The target is an ACT domain-containing protein from an Elusimicrobiota bacterium, possibly just one domain of it.

Target sequence: MKIKAVDCLEWKAPNKPGELLRFAAAFKKKGVDMDILWNCGPHGLIGGAAKKPAKLAAALKELGVQAQACTGFHIMGKDKAGALVKVFEKLSAAGINVDFCTALAAKGKFAAVVWVKDGDVAMARKALKA

The starting binder is an antibody Fv: VH: EVKLHQSGAELVNPGASVKISCKAPGYSDTSRRTEWVKQRPGHGLEWIGEIHLNYLVANYNEKFKDKATFTADTSSNTAYMQLSSLTSDDSAVYYCAKDGFGYWGQGTTVTVSS VL: DIELTQSPSSMYASLGERVTITCKASQDIDNYLNWFQQKPGKSPKTLIYHASNLYDGVPSRFSGSGSGQDYSLIISSLEFEDMGIYYCLQVYQRPYTFGGGTKLELK

The predicted pose of the binder on its target:
């Protein structure tokens, strides 16, 4: 199992039809190649990471969006029952709350990203050896 | 261990500007966010703000939003803080910090002549 | 802004003595409190993060405790090298804020 800290941006958007399309279309037009894209509609949050961070930041600025930097912990491994348990155990033992988590399994592998509060990032890196 | 190196001491005239640098080794997770702190005798320590090197996203303490400007050069892993319209109140030691304040620079003394 | 009030502002203590320094926050900061030491003419050195976790290389005689609004830094047995000024710092919400400091001097 491989764990790596990833620089992300997150920003607010109205929770309405077409908002995610507006960003996706702008990213396509600007050639922004996203590695991570997530949306939490009830909180009006969109976020992600791009292969070329400067392109993402420029695209968001052109859309008039004020983004905040955050850190995700990207986790990759073989798709096994309970694969994330060790990760959550380490974070729990360090007193770290998981603010957001997403995981996807495909073709016998899984990928997940875990986000923590900014104040927990340094401690999360130590706990996860990332 | 992460070791932060700041630019040297500055003696400047009132009304001038100064730019302080903070260089960290390599591009690692522990060096992405740079915090800036002011220390004056009798005034304690004050957080000026922070910048994230990869995205160049900055957060300023409202008290310093018209005094400090953060920039960075990601290719050299160097953060900068420019202080403008200097007055005697700006005479202080300025620190950078990274990794949630886990690592601190050696400090840069700015002296504004009276 | 979250205010941090440190007590005492200064103190004298003997070698081997147990020293306790307190930091009170104006609101609940959910253990997002760091402690650091600054020796005369030197840059700060972080001792404790998230209220109770020691940074690498910090001697085990240092410990942190507390929750909510009330936090403490404890030196179990004071040594010569522990002289300096101790600060708390909250990283719960921006703007981040510091305590006023506690000057620790050896008798």
């Amino acid at each position: 199992m491989k764990i790596k800290a990833v620089d992300c941006l997150e920003w607010k958007a109205p929770n309405k039809p077409g908002e995610l399309l507006r960003f996706a279309a702008a990213f396509k037009k600007k050639g922004v190649d996203m590695d991570i894209l997530w949306n939490c509609g009830p909180h009006g949050l969109i976020g992600g990471a791009a292969k070329k961070p400067a392109k993402l930041a420029a695209a968001l600025k052109e859309l008039g969006v004020q983004a905040q930097a955050c850190t995700g912990f990207h986790i990759m491994g073989k798709d096994k029952a309970g694969a994330l348990v060790k990760v959550f155990e380490k974070l729990s033992a360090a007193g770290i709350n998981v603010d957001f988590c997403t995981a996807l399994a495909a073709k016998g592998k899984f990928a997940a990203v875990v986000w923590v509060k900014d104040g927990d990032v340094a401690m999360a890196r130590k706990a996860l050896k990332a | 261990e992460v070791k932060l190196h700041q630019s040297g001491a500055e003696l400047v005239n009132p009304g001038a500007s100064v730019k302080i640098s903070c260089k960290a080794p390599g591009y690692s997770d522990t060096s992405r966010r740079t915090e800036w702190v002011k220390q004056r005798p009798g005034h304690g320590l004050e957080w000026i703000g922070e910048i994230h090197l990869n995205y160049l996203v900055a957060n300023y303490n409202e008290k310093f939003k018209d005094k400090a400007t953060f920039t960075a050069d990601t290719s050299s892993n160097t953060a900068y803080m420019q202080l403008s319209s200097l007055t005697s109140d700006d005479s202080a030691v300025y620190y950078c910090a990274k990794d949630g304040f886990g690592y601190w620079g050696q400090g840069t003394t700015v002296t504004v002549s009276s | 802004d979250i205010e941090l009030t440190q007590s005492p502002s200064s103190m004298y203590a003997s070698l081997g003595e147990r020293v306790t320094i307190t930091c009170k926050a104006s609101q609940d900061i959910d253990n997002y409190l760091n402690w650091f030491q600054q020796k005369p003419g030197k840059s700060p050195k972080t001792l404790i993060y998230h209220a109770s976790n020691l940074y690498d290389g910090v001697p085990s005689r240092f410990s942190g405790s507390g929750s909510g609004q009330d936090y403490s830094l404890i030196i179990s047995s004071l040594e010569f090298e522990d002289m300096g000024i101790y600060y708390c710092l909250q990283v719960y919400q921006r703007p981040y804020t510091f305590g006023g400091g506690t000057k620790l001097e050896l008798k």

Numbering runs sequentially along each chain. H: and L: mark the binder's heavy and light chains, and unprefixed residues are the target's. The site spans strand residues D7 to L9, Q68 and A69, a helix bearing P53, and the loop and helix from K117 to K126.

All structures and binding changes here are computed, not measured. Each variant is built on, and compared with, the best design so far: the incumbent.

## Variant 1: CDR-L1

How is Y to R at position L:32 predicted to fare? Worse. L:Y32 lies against K117, G119 and D120, hydrogen-bonding to D120. The variant cannot be placed reliably; perhaps nothing offsets the new positive charge near K117.

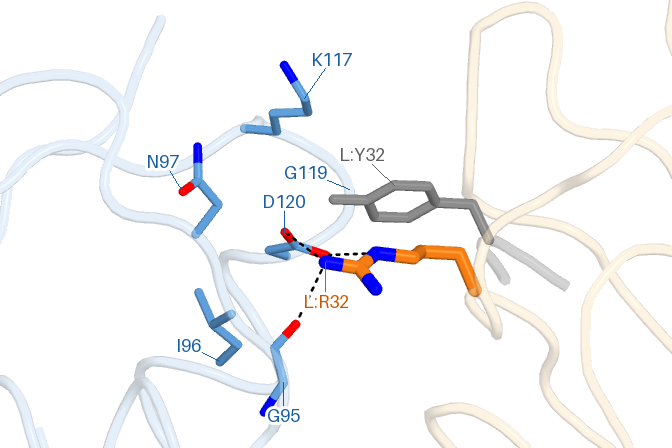
Y to R at position L:32 near K117, G119 and D120, with the old side chain gray, the new one orange and target residues blue. These views use one predicted model apiece and draw its polar contacts as dashes; a bond that most other predictions lack is treated as absent in the text.

## Variant 2: CDR-H1, H2 and L3

Do R to P at position H:33, N to R at H:54, N to Q at H:59 and V to I at L:91 make a better or worse predicted binder? A far worse one. The original heavy-chain residues make polar contacts with A69, D118, D7 and Q68, while L:V91 grazes G119. Without a trustworthy pose, no single mutation can be blamed.

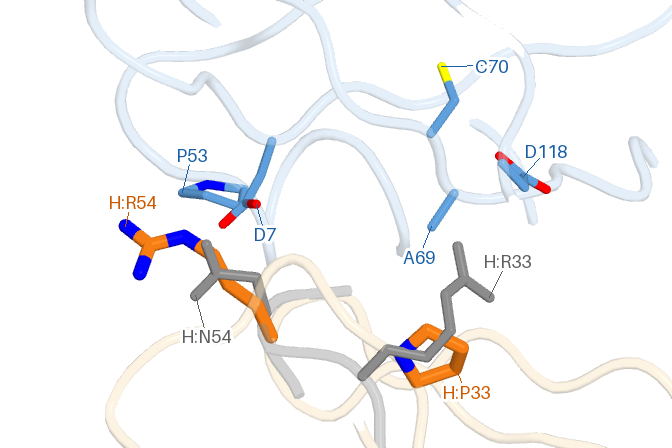
N to R at H:54 and R to P at H:33, with D7, P53, A69 and D118.

## Variant 3: CDR-H1 and H3

What affinity change is expected from R to N at position H:32 with G to L at H:102? An increase, making this the incumbent. H:N32 trades a salt bridge to D7 for a hydrogen bond, and H:L102 reaches A122, where glycine had no steady contact. Either the compact polar partner or the added nonpolar contact could be responsible.

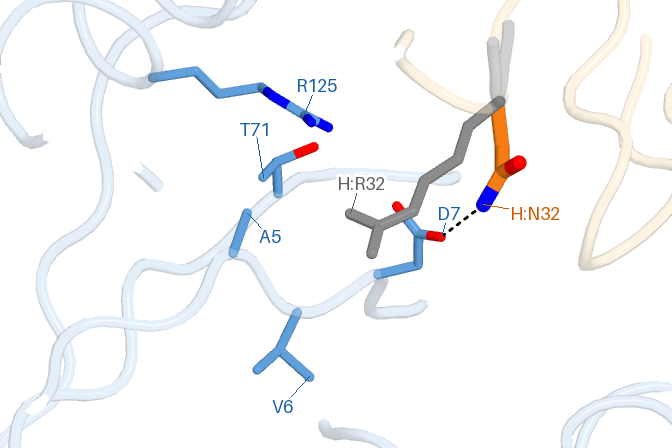
R to N at H:32, with V6, D7 and R125.

## Variant 4: CDR-H3, L1 and L3

True or false: G to S at position H:100, L to M at H:102, Y to W at L:32 and Y to F at L:92 strengthen predicted binding? False; it gets far weaker. The replaced residues sit by A122 and the K117 to D120 stretch. Crowding is possible, but the modelled complex is too uncertain to tell.

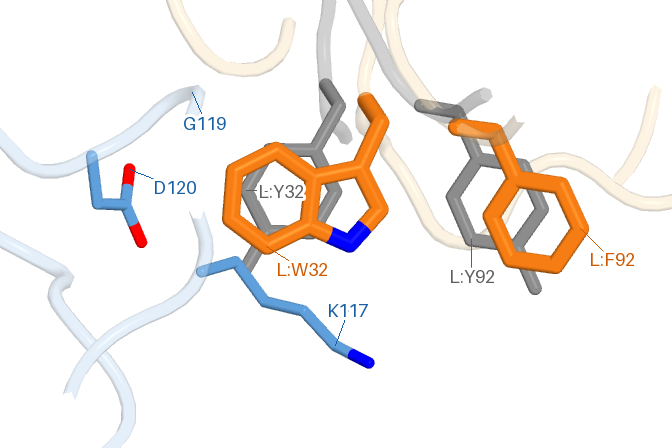
Y to W at L:32 and Y to F at L:92, with K117, G119 and D120.

## Variant 5: In and beside CDR-L2

Is Y to W at both positions L:49 and L:55 predicted to be deleterious? No, it is about neutral, and the incumbent stays. Framework residue L:49 rests against M123 with either ring, and neither ring at L:55 holds a contact. The extra bulk apparently adds nothing.

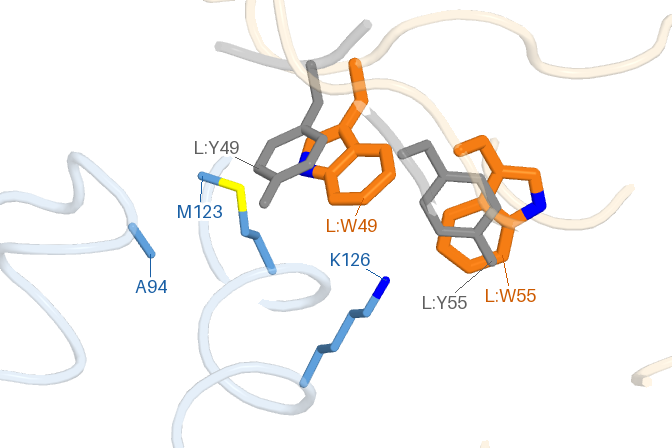
Y to W at L:49 and L:55, with A94, M123 and K126.

## Variant 6: CDR-H1 and L2

How does T to R at position H:30 with Y to F at L:55 fare in the prediction? Far worse. H:T30 brushes R125, while L:Y55 has no lasting contact. Repulsion between arginines is plausible, though no dependable pose confirms it.

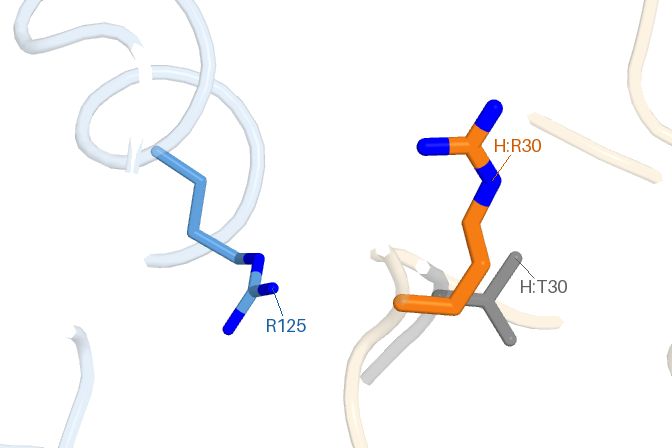
T to R at H:30, beside R125.

## Variant 7: CDR-H1 and H3

Is the predicted binder better or worse with D to L at position H:29, T to K at H:30, R to I at H:33 and L to I at H:102? Far worse, and its placement is uncertain. Besides altering residues that meet A69, D118 and A122, the variant removes H:D29's salt bridge to R125 and adds a lysine next door. That shift toward positive charge may be costly.

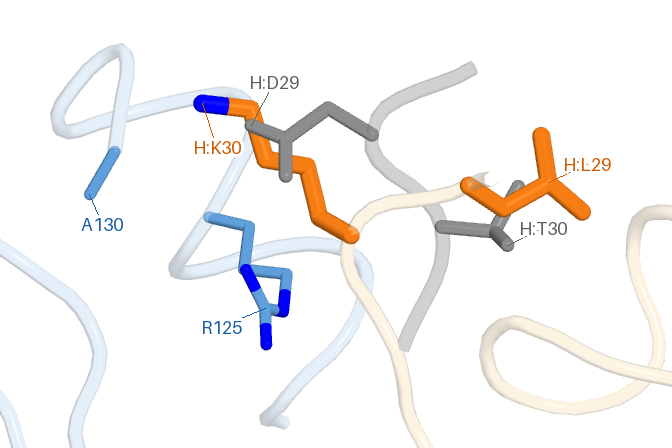
T to K at H:30 and D to L at H:29, with R125 and A130.

## Variant 8: CDR-H2

What should N to L at position H:54 do to predicted affinity? Raise it, and this variant becomes the incumbent. H:N54 hydrogen-bonds to D7 and touches P53; leucine gives up the bond and nestles against both. A nonpolar side chain probably suits the proline ring, while D7 has other polar partners.

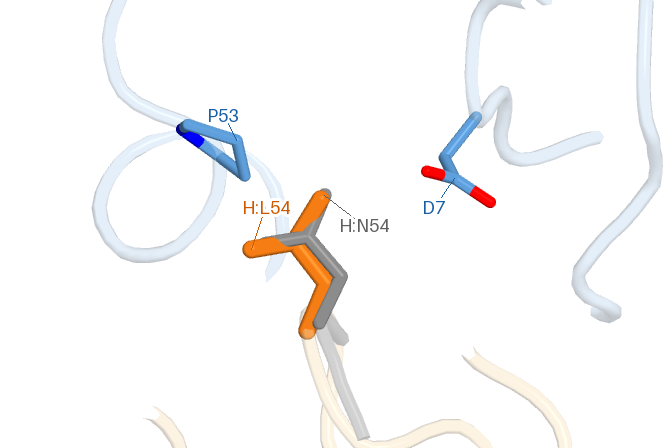
N to L at H:54, with D7 and P53.

## Variant 9: CDR-L1

Is it true that D to E at position L:30 strengthens predicted binding? No; it is essentially unchanged, so the mutation is dropped. Neither acid engages the target steadily.

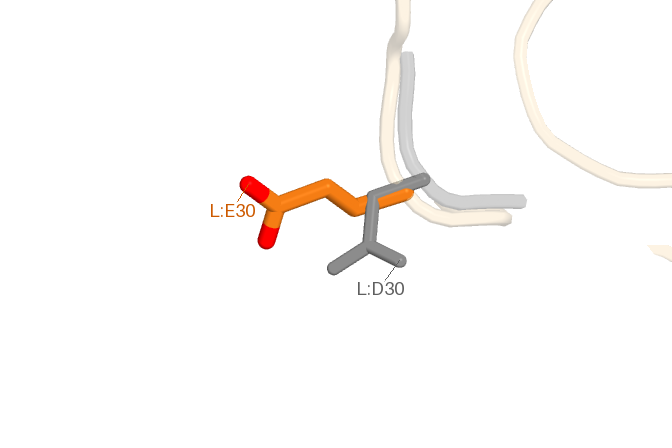
D to E at L:30, with no target residue close enough to draw.

## Variant 10: The heavy-chain CDRs

Are N to G at position H:32, L to W at H:54, Y to S at H:55 and D to G at H:99 deleterious in the model? Yes, severely, leaving no credible pose. H:N32 and H:L54 contact D7, H:Y55 covers D7 to L9, P53 and L56, and H:D99 skims A122 and R125. Stripping that cover is a plausible, unisolated cause.

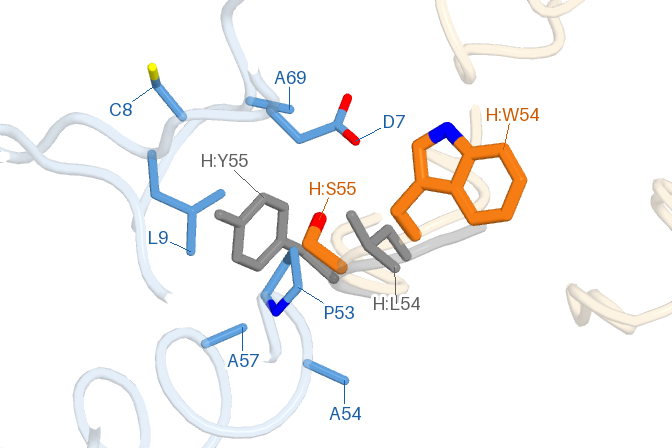
Y to S at H:55 and L to W at H:54, with D7, C8, L9 and P53.

## Variant 11: CDR-L1 and L3

How are Y to R at position L:32, Y to E at L:92 and R to K at L:94 predicted to fare together? Better, and all three carry forward. L:R32 keeps tyrosine's packing and forms a salt bridge with D120. L:E92 turns contact with K117 into a salt bridge, and L:K94 preserves the one to D118. Elsewhere, L:N53 meets M123, L:V91 meets G119, and H:E50 comes close to like-charged D118.

The same arginine loses alone in variant 1. Here L:E92 may offset its closeness to K117, although other residues have changed too.

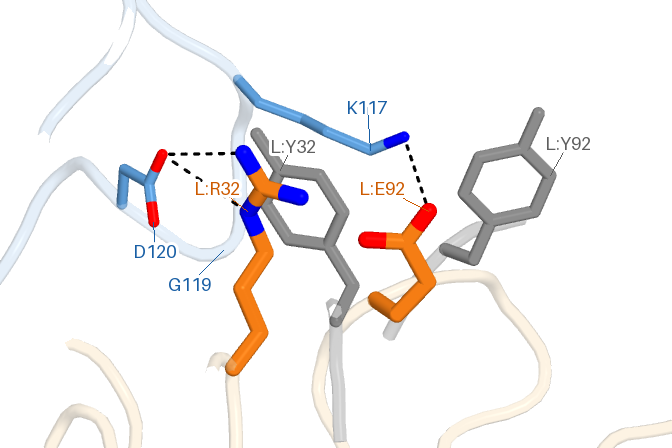
Y to R at L:32 and Y to E at L:92, with K117, G119 and D120.

## Variant 12: CDR-H1, L2 and L3

Do R to E at position H:33, Y to E at L:55, V to L at L:91 and Y to R at L:96 yield a better or worse predicted binder? A better one, which takes over as incumbent. H:E33 loses arginine's bonds to D118 and the A69 backbone, but L:R96 bridges to D118, which tyrosine only grazed. L:E55 gains a salt bridge to K126, L:L91 makes only light contact, and H:E50 no longer crowds D118. Improved charge pairing probably helps, though the credit cannot be divided.

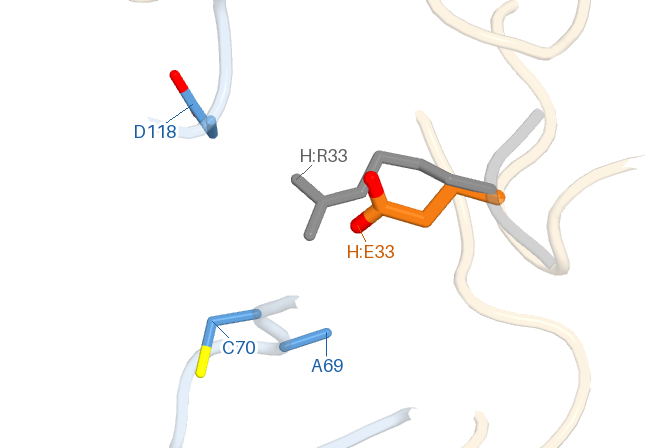
R to E at H:33, with A69, C70 and D118.

## Variant 13: CDR-H1

What affinity change is expected from N to L at position H:32? A decrease, so asparagine stays. Leucine cannot hydrogen-bond to D7 and hardly reaches it; H:L54 also loses D7, and H:Y55 loses L56. Asparagine seems to steady this whole patch.

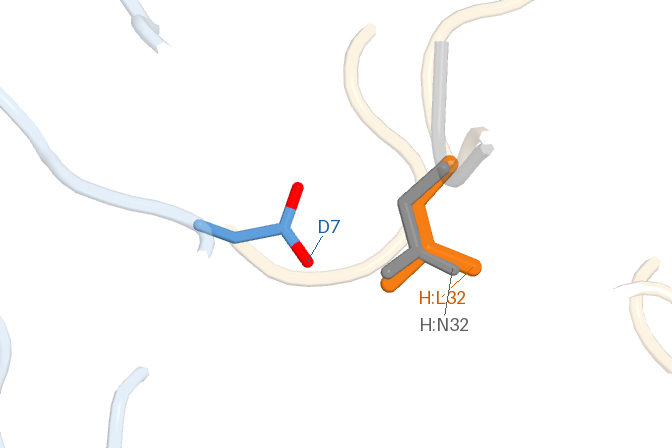
N to L at H:32, beside D7.

## Variant 14: CDR-H2 and L3

True or false: Y to L at position H:55, V to Y at H:57 and E to Q at L:92 improve predicted binding? False; it weakens. H:L55 touches L9, P53 and A69 but loses D7, C8 and L56. H:Y57 settles against A67, while neutral L:Q92 forfeits the K117 salt bridge. Neighbouring contacts with D7 and Q68 also disappear, and any of these losses could matter.

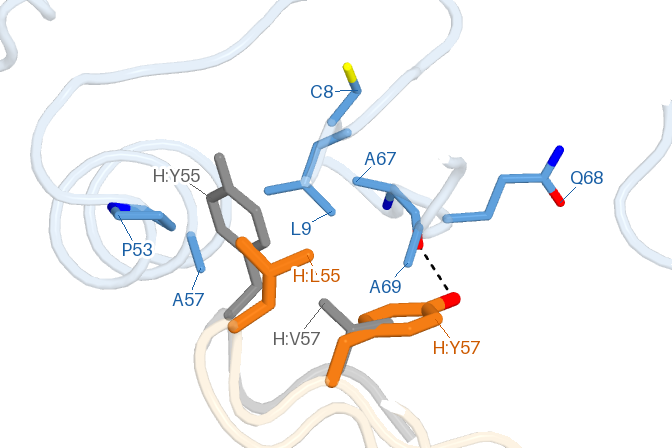
Y to L at H:55 and V to Y at H:57, with L9, P53, A67 and A69.

## Variant 15: CDR-H2 and L2

Is Y to F at position H:55 with D to E at L:56 predicted to harm binding? No, it is roughly neutral, and the incumbent stands. H:F55 loses L56 and the hydrogen bond to D7's backbone, but keeps most packing and adds A57 and A69. L:E56 lets go of K126. The ring seemingly matters more than its hydroxyl.

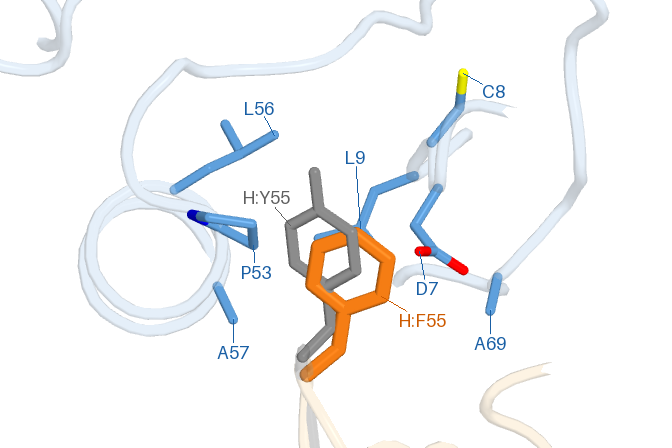
Y to F at H:55, with D7, C8, L9, P53 and A57.

## Variant 16: The light-chain framework

How does Y to N at position L:49 fare in the model? About equally, so tyrosine stays. The ring lies against M123 and K126, whereas asparagine only brushes A122 and M123. With tryptophan also tolerated, this packing appears dispensable.

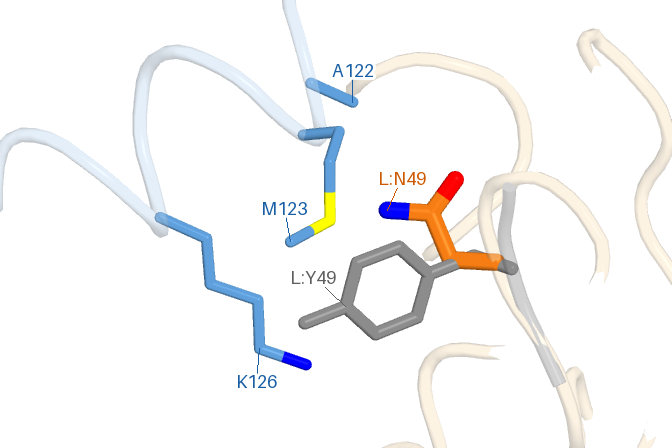
Y to N at L:49, with A122, M123 and K126.

## What the target favors

The best design is variant 12, which also carries the mutations of variants 3, 8 and 11. It is predicted to bind far better than the start, with a confidently modelled interface.

Final sequence: VH: EVKLHQSGAELVNPGASVKISCKAPGYSDTSNETEWVKQRPGHGLEWIGEIHLLYLVANYNEKFKDKATFTADTSSNTAYMQLSSLTSDDSAVYYCAKDGFLYWGQGTTVTVSS VL: DIELTQSPSSMYASLGERVTITCKASQDIDNRLNWFQQKPGKSPKTLIYHASNLEDGVPSRFSGSGSGQDYSLIISSLEFEDMGIYYCLQLEQKPRTFGGGTKLELK

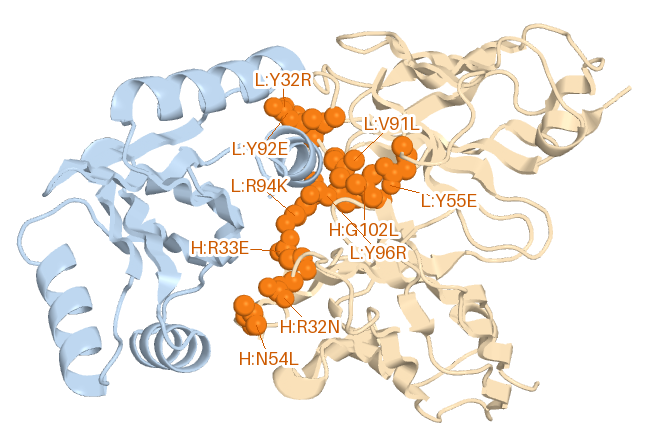
The final complex, with the target pale blue, the binder pale orange and side chains that differ from the start as orange spheres.

Around D7 and P53, the predictions favor a compact hydrogen-bonding residue at H:32, leucine at H:54 and an aromatic ring at H:55, with H:H52 and H:N59 bonding to D7 and Q68.

From K117 to K126, they favor complementary charges, though these are never tested singly with success: L:E92 for K117, L:K94 and L:R96 for D118, L:R32 for D120, H:D29 and H:D99 for R125, and L:E55 and L:D56 for K126. L:30 and L:49 look tolerant.

The predictions argue against leucine at H:32 and against arginine at L:32 without an acid by K117. More tentatively, since the evidence comes from combined mutations, they discourage a positive charge at H:30 beside R125 and removing the ring at H:55.